Mutating a minibinder against an acyl-CoA thioesterase

The starting design is a 78-residue minibinder that lays its third strand alongside a strand of its target, an acyl-CoA thioesterase from a Chloroflexota bacterium. All structures and binding effects described here are computed predictions, not laboratory measurements.

Target sequence: MPPTPWWRPLPIEATLHERYPVWAVVQVRYGDLDTLGHANNAVYLSYLEMGRVAYLRQRLAVDHPGGYSFVVARVEIDYLRPAFLGDLIAVALKPVHVGRSSFTYGYCLYHGETGQPIAQARSVQVYWDARAGRSHPLPDSWRTALEADMARFGIEVDCASLTPTSTS

Starting binder sequence: MVTIEVDFDEDEKLLEVSVRTPDGTVLVFMFYYGDDDDDDDDDDDEIFRELVKIIAKYLRKFFPEEVVEEFLELAEEQ

Predicted starting complex, target first:
């Protein structure tokens, strides 16, 4: 039987894998690059969105009739390391706060091969009634799923706090 | 056991491969296999097969070969 640690998708410490329910892997494409050959800072927002789509599909029940949506009210991102053409980026995310109508994701973006942190982010989403043009309380099913993930995976997001244990 | 699902969003030409681990975490590859406004759909098959190779290579680093073999079988059914 293969060892348990090797089924993790990144060469990072096991405790980091246990801190996130969802890992979305995306690829840096030619159209993502700026003139310096790095993924454009603005394109990182698209990587976060792909993580949100993955979390939505994998962790939230999307079976309510018509009219559901959420809107992104705020995104904060710290750029830690550049990404280059063909790199895989692992977008790890989890909920870190749940309000009446809103929920906050915390994100760590890692280089898919080396496990080095590329970016740290947060986003605030508001559950939105598109027909009424206003916010709406989170569905009970979403609140339950988000709170369960917060309880299981914790709410701390510190992508750059890895200790130098890898030097040993 | 690890559970693998392969899915396509044909409107966005997005390949989605989810790998659900026994501990309840999910790894999702989200890769585009074509241009949404391009009239050359033949390249989509070639891009798709290159993405399958990329995903398989990544999975081999971290998962048992039976996981990789299951992924490859699912990808060939498409």
């Amino acid at each position: 039987m293969p060892p348990t640690p090797w089924w993790r998708p990144l060469p990072i410490e096991a405790t980091l894998h246990e801190r996130y329910p969802v890992w979305a892997v995306v690829q840096v494409r030619y159209g993502d690059l700026d003139t310096l050959g790095h993924a454009n800072n603005a394109v990182y927002l698209s990587y976060l969105e792909m993580g949100r789509v993955a979390y939505l599909r994998q962790r939230l029940a999307v079976d309510h009739p018509g009219g559901y949506s959420f809107v992104v009210a705020r995104v904060e991102i710290d750029y830690l390391r550049p990404a280059f053409l063909g790199d895989l980026i692992a977008v790890a995310l989890k909920p870190v706060h749940v309000g009446r109508s809103s929920f906050t994701y915390g994100y760590c973006l890692y280089h898919g091969e080396t496990g080095q942190p590329i970016a740290q982010a947060r986003s605030v989403q508001v559950y939105w009634d598109a027909r009424a043009g206003r916010s709406h309380p989170l569905p009970d099913s979403w609140r339950t799923a988000l709170e369960a993930d917060m309880a299981r995976f914790g709410i701390e997001v510190d992508c750059a706090s890895l200790t130098p244990t890898s030097t040993s | 056991m690890v559970t693998i699902e392969v899915d396509f969003d044909e409107d966005e030409k997005l390949l989605e491969v989810s790998v659900r681990t026994p501990d309840g975490t999910v790894l999702v590859f989200m890769f585009y296999y074509g241009d949404d406004d391009d009239d050359d759909d033949d390249d989509d098959d070639e891009i798709f097969r290159e993405l399958v190779k990329i995903i398989a290579k990544y999975l081999r680093k971290f998962f048992p070969e039976e996981v990789v073999e299951e992924f490859l079988e699912l990808a060939e059914e498409q």

Binder V26, V28 and M30 form backbone hydrogen bonds with target P21, W23 and V25, and their side chains meet a helical surface carrying target M50, V53, A54 and Q58. On the strand's other face, binder L27, F29 and F31 gather around target V25. Binder D9 and E16 form salt bridges with target R57, while binder F62, F63 and P64 rest against the target's N-terminal loop. Each step is compared with the baseline, the best design so far.

Step 1 is L14V+Y32F. Binder L14 grazes target M50, and Y32 lies against target R29 and M50. With these mutations, predicted recognition of the target deteriorates. F32 keeps both neighbors, but V14 has no lasting contact and binder F62 leaves target P9. Either the shorter side chain or the missing hydroxyl could be responsible.

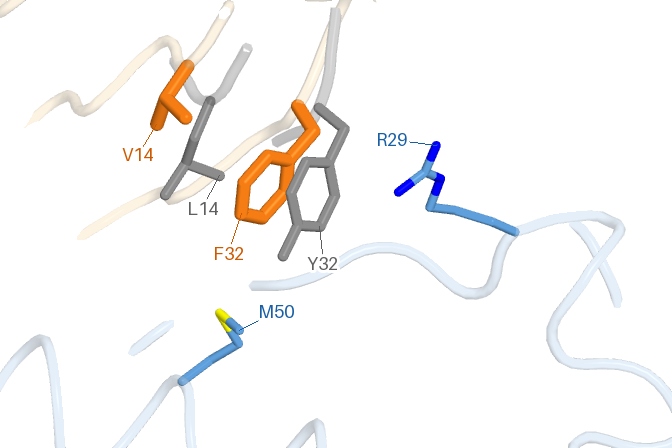
L14V+Y32F near target R29 and M50, with old side chains in gray, new ones in orange and target residues in blue. Each close-up shows one of several predicted models, with close polar atoms joined by dashes; the text counts only contacts that most of the models share.

Step 2, I54L, alters a binder helix residue that rests on target L88. The computed verdict is neutral for binding, and I54 stays. Leucine only brushes target Q27 and L88, suggesting that close packing here matters little.

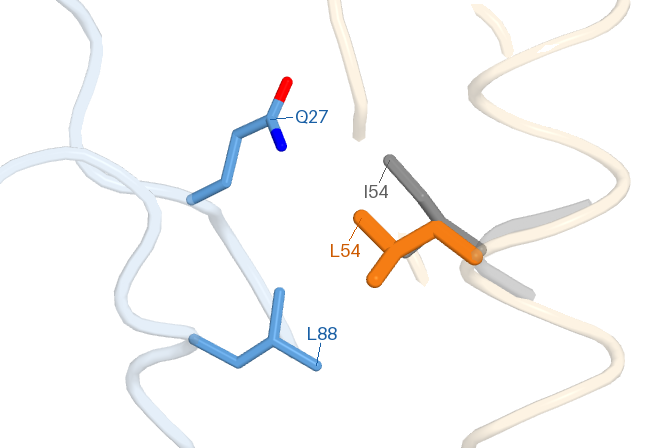
I54L beside target Q27 and L88.

Step 3 is V28Y+M30Q, in the paired strand. Binder V28 sits against target A54 and Q58, and M30 against target M50 and V53. The prediction is a large regression from the baseline, and the variant cannot be placed reliably on the target. Tyrosine may be too bulky, or glutamine too polar for a hydrophobic patch; this step does not separate the two.

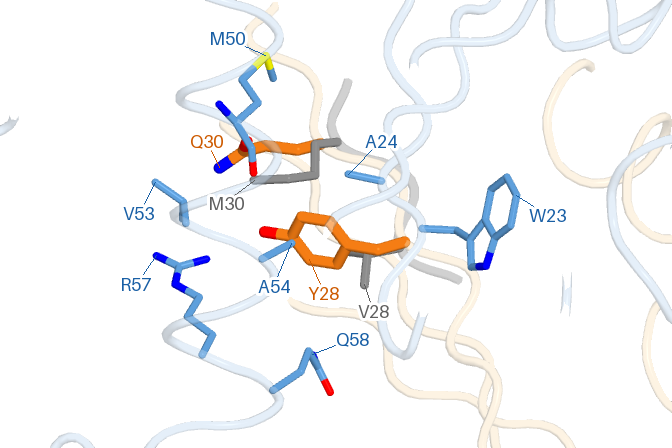
V28Y+M30Q overlaid on the baseline pose, near target M50, V53, A54 and Q58.

Step 4, F29Y, adds a hydroxyl to a binder ring that contacts target V25. It is a large predicted loss for binding, leaving no dependable model of the complex. The ring probably occupies a snug, nonpolar space where a hydroxyl lacks room or a hydrogen-bond partner.

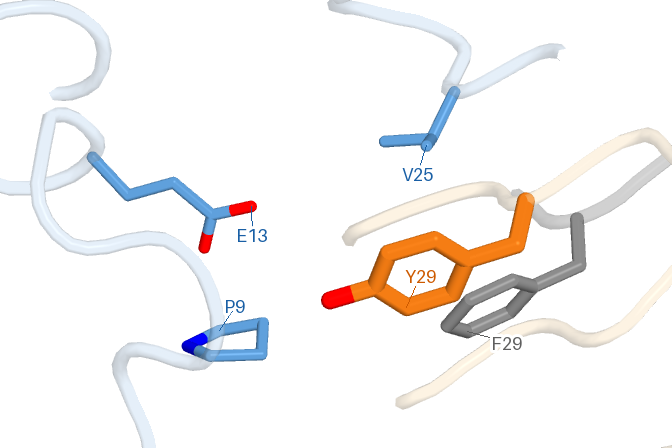
F29Y with target P9, E13 and V25.

Step 5 is P22V+D23Y, in a binder loop. P22 has no stable target contact, while D23 makes a backbone hydrogen bond to target R152. Should both be replaced, recognition is expected to deteriorate sharply. No clear binding arrangement emerges. Proline and aspartate both suit tight turns, so losing either may distort the approach to the paired strand.

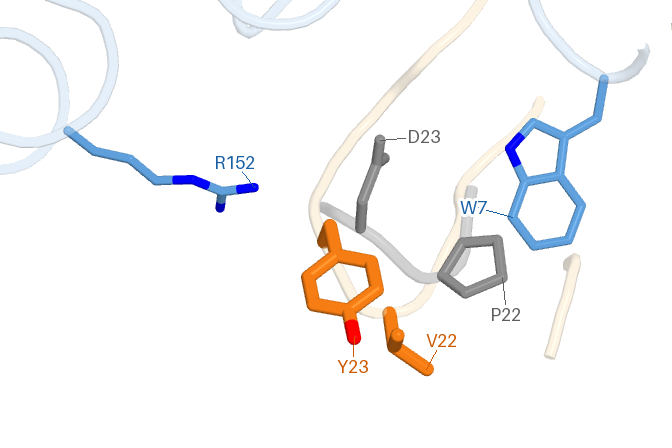
P22V+D23Y overlaid on the baseline pose, with target W7 and R152.

Step 6 is V26A+K61R. Binder V26 pairs with the backbone of target P21 and W23 and leans on target Q58; K61, in the helix, just reaches target E113. The modelled verdict is stabilizing for binding, and this variant becomes the baseline.

A26 keeps the contacts of valine, and R61 lightly meets target R8, L10, G112 and E113. Binder T21, T25 and F62 gain contacts with target W6, H17 and E13, respectively. Binder R20 no longer lies near the like charge of target R59, although binder Y58 loses its hydrogen bond to target G112. A smaller side chain may let the strand settle, and arginine may suit the nearby glutamates, but neither mutation can be credited alone.

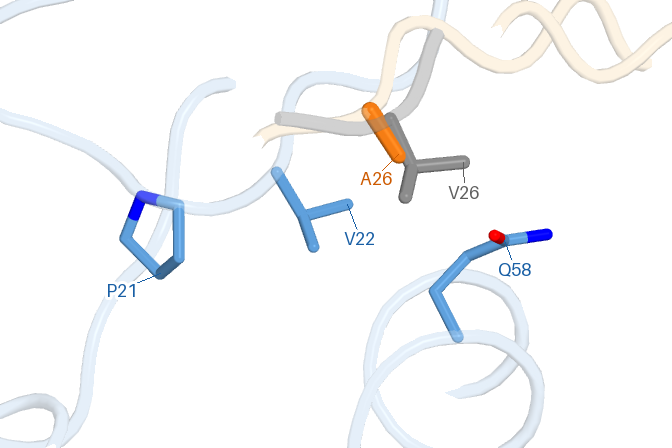
V26A with target P21, V22 and Q58.

Step 7 is D23R+F29M. Binder D23 now hydrogen-bonds to target H17 as well as R152, and F29 still covers target V25. The variant is predicted to fall far below the baseline, and its position on the target is uncertain. Arginine could be repelled by target R152, while methionine may fill the space of a flat ring poorly.

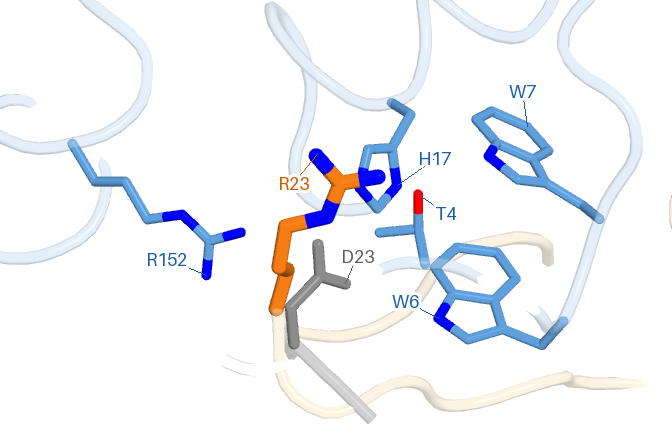
D23R overlaid on the baseline pose, near target W6, W7, H17 and R152.

Step 8 is Y32M+F62L. Binder Y32 contacts target R29 and M50; F62 touches target W7, L10 and E13 and bonds to the backbone of R8. The pair is binding-neutral in the prediction and is not kept. M32 only skims its two neighbors, while L62 retains every contact except W7. Both mutations could be harmless, or their effects could cancel.

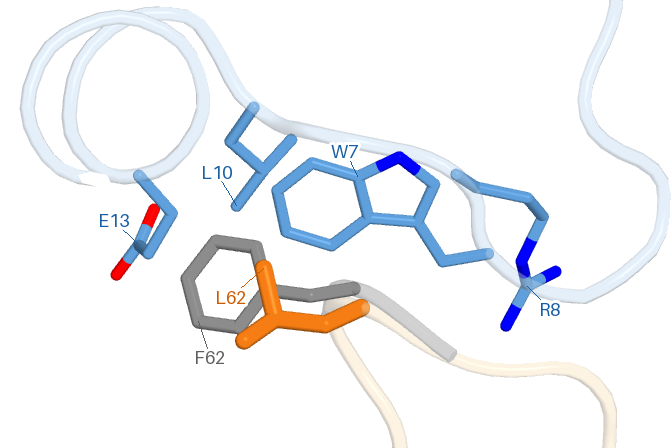
F62L with target W7, R8, L10 and E13.

Step 9, R61E, reverses the charge of a binder residue in light contact with target R8, L10, G112 and E113. With this mutation, predicted recognition deteriorates. E61 finds no steady partner, and the hydrogen bonds from binder T25 to target H17 and binder F62 to target R8 disappear, though binder Y58 gains target L10. Repulsion from nearby target glutamates is a plausible cause.

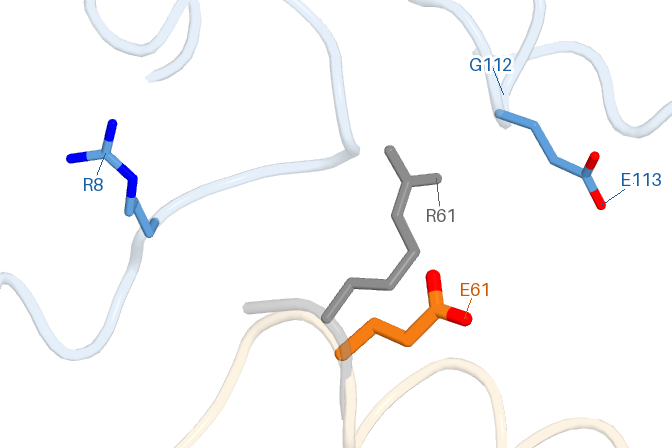
R61E with target R8, G112 and E113.

Step 10 is R20S+D37G. Binder R20 lies along target Q58 and hydrogen-bonds to it, whereas D37, in a loop, has no regular target contact. The computed verdict is strongly destabilizing for binding, with no trustworthy placement. Serine is probably too short to reach Q58, but an effect of the glycine cannot be excluded.

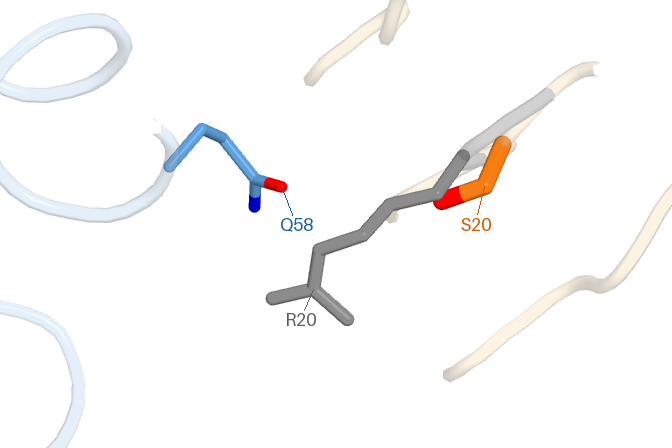
R20S beside target Q58.

Step 11, V28L, enlarges the binder side chain facing target A54 and Q58. The result is a large predicted regression from the baseline, and the complex is no longer well defined. The site seems to need compact, strand-favoring valine, which would also fit the result with tyrosine in step 3.

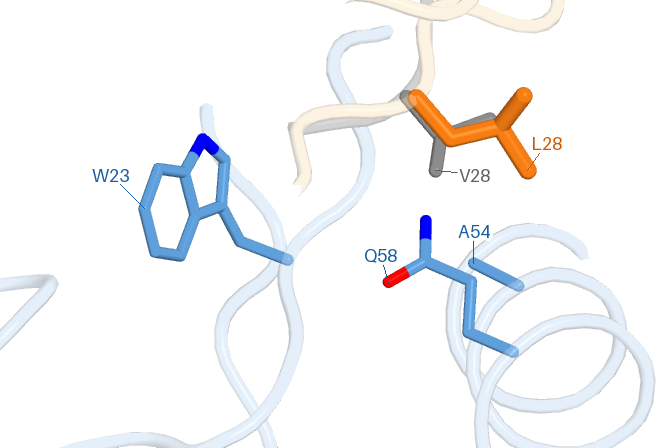
V28L with target W23, A54 and Q58.

Step 12 is T21A+K53E. Binder T21 rests on target W6, and K53 has no persistent target contact. The pair is predicted to be binding-neutral, so the baseline stands. A21 grazes target H17, and both it and binder P22 lose W6, suggesting that those particular contacts are dispensable.

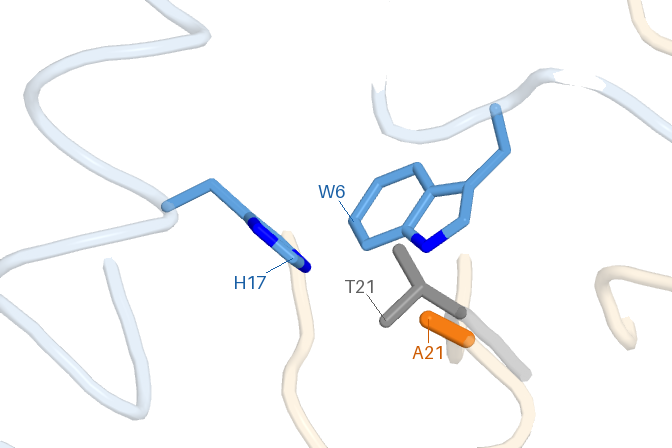
T21A with target W6 and H17.

Step 13 is F62L alone, replacing the binder ring that meets target W7, L10 and E13. Modelled recognition of the target improves, and the mutation joins the baseline. L62 gives up W7 but holds target L10, E13 and the backbone bond with R8, while binder Y58 gains packing against E13. The smaller leucine may let the helix sit closer. In hindsight, Y32M probably offset this benefit in step 8.

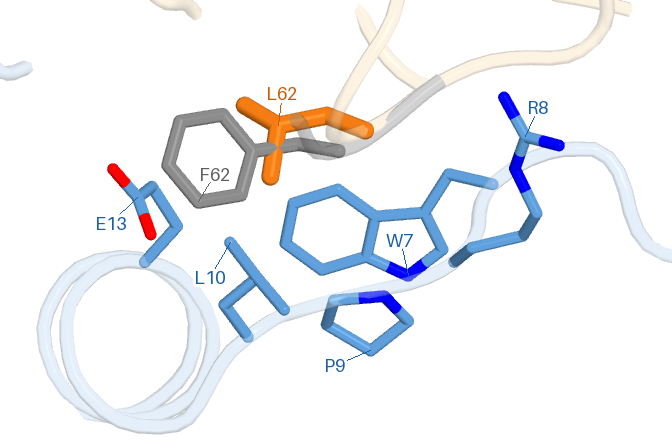
F62L with target W7, R8, P9, L10 and E13.

Step 14, K57R, changes a binder helix residue with no lasting target contact. The predicted verdict is neutral for binding, and lysine stays. Arginine likewise finds no partner, consistent with a conservative exchange outside the interface.

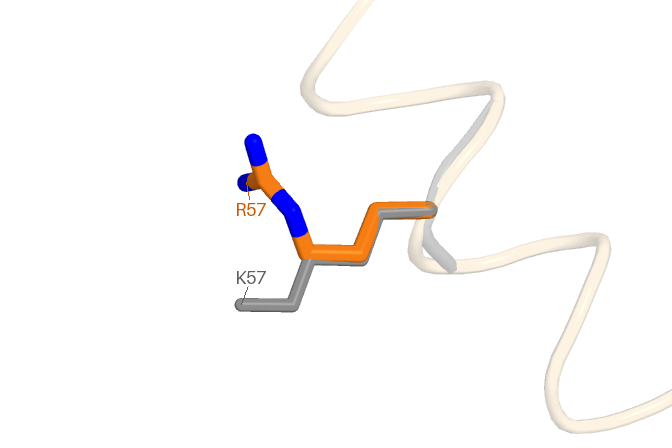
Binder K57R, with no target residue close enough to draw.

Step 15 is T25V+F63Y. Binder T25 hydrogen-bonds to target H17 and nestles among H17, P21 and F153; binder F63 lies on target W7 and makes a backbone hydrogen bond to R8. The prediction is a steep regression from the baseline, without a reliable bound structure. Valine lacks the hydroxyl that can bond to histidine, and tyrosine adds one to a packed ring, so either could be at fault.

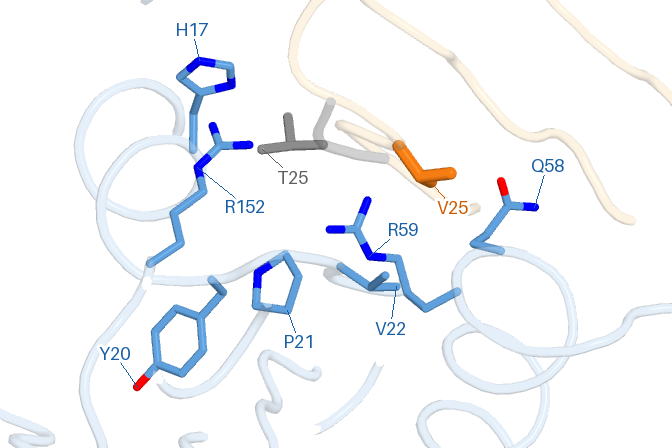
T25V overlaid on the baseline pose, near target H17, Y20, P21 and R152.

Step 16, R60W, replaces a binder helix residue that makes a backbone hydrogen bond to target R8. It is computed to be binding-neutral and is not carried forward. W60 has no stable target contact, so that bond appears to contribute little.

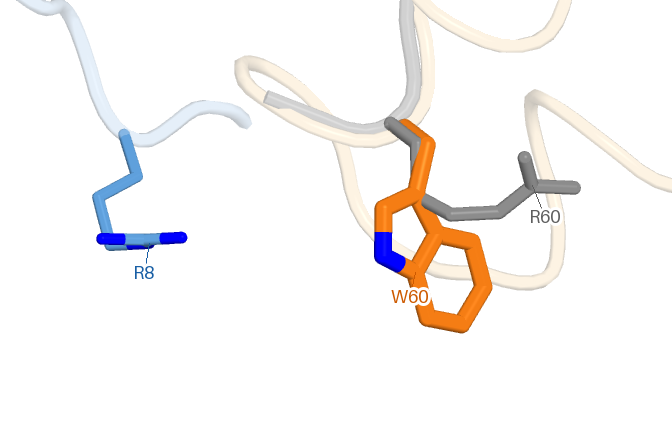
R60W beside target R8.

Step 17 is F29R+P64G. Binder F29 sits on target V25, and P64 on target W6. Should both be changed, recognition is expected to deteriorate severely. The binder takes up no convincing position. Arginine would put a charge in a hydrophobic site, while glycine would remove the packing surface and rigidity of proline; both may contribute.

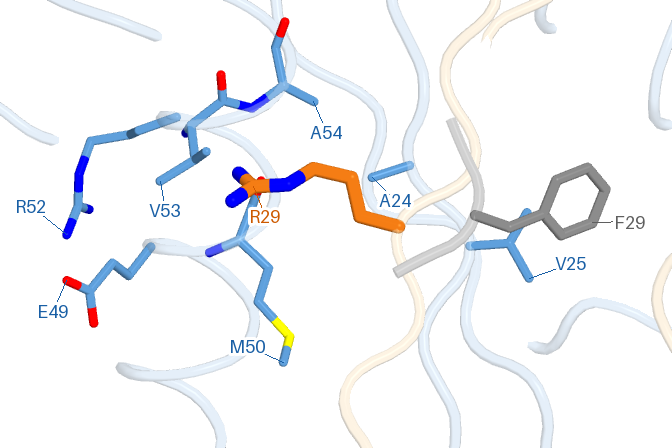
Binder F29R overlaid on the baseline pose, near target A24, V25, M50 and V53.

The best design overall carries V26A+K61R+F62L and is predicted to bind better than the start. In its confidently modelled interface, binder R61 forms a salt bridge with target E13, and binder Y58 hydrogen-bonds to the same glutamate.

Final binder sequence: MVTIEVDFDEDEKLLEVSVRTPDGTALVFMFYYGDDDDDDDDDDDEIFRELVKIIAKYLRRLFPEEVVEEFLELAEEQ

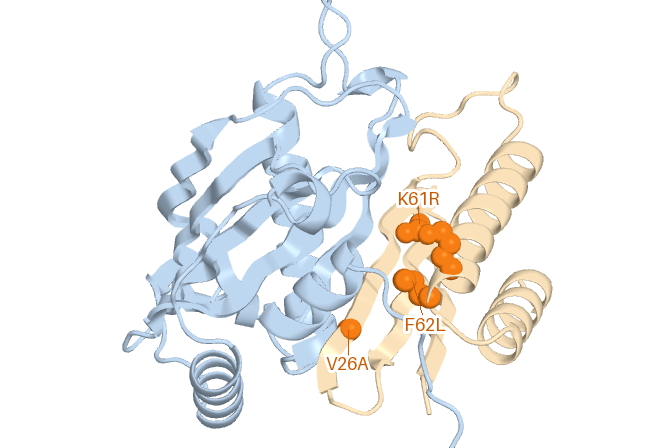
The final complex, with the target in pale blue, the binder in pale orange and the side chains of V26A+K61R+F62L as orange spheres.

For this target, the predictions favor a binder strand paired with target P21, W23 and V25 and carrying closely fitted nonpolar side chains. The clearest preferences are valine at binder position 28 and phenylalanine at 29, where even one added carbon or hydroxyl is very costly. Alanine suffices at 26, and tyrosine appears preferable at 32. Facing target L10 and E13, the predictions favor leucine over phenylalanine at binder position 62 and arginine over glutamate at 61.

Paired mutations suggest, less firmly, keeping the polar contacts of binder R20, D23 and T25 and the packing of M30, F63 and P64. Binder positions 21, 53, 54, 57 and 60 tolerate the replacements tried. The main things to avoid are added bulk or polarity in the middle of the paired strand and a negative charge near target E13 and E113.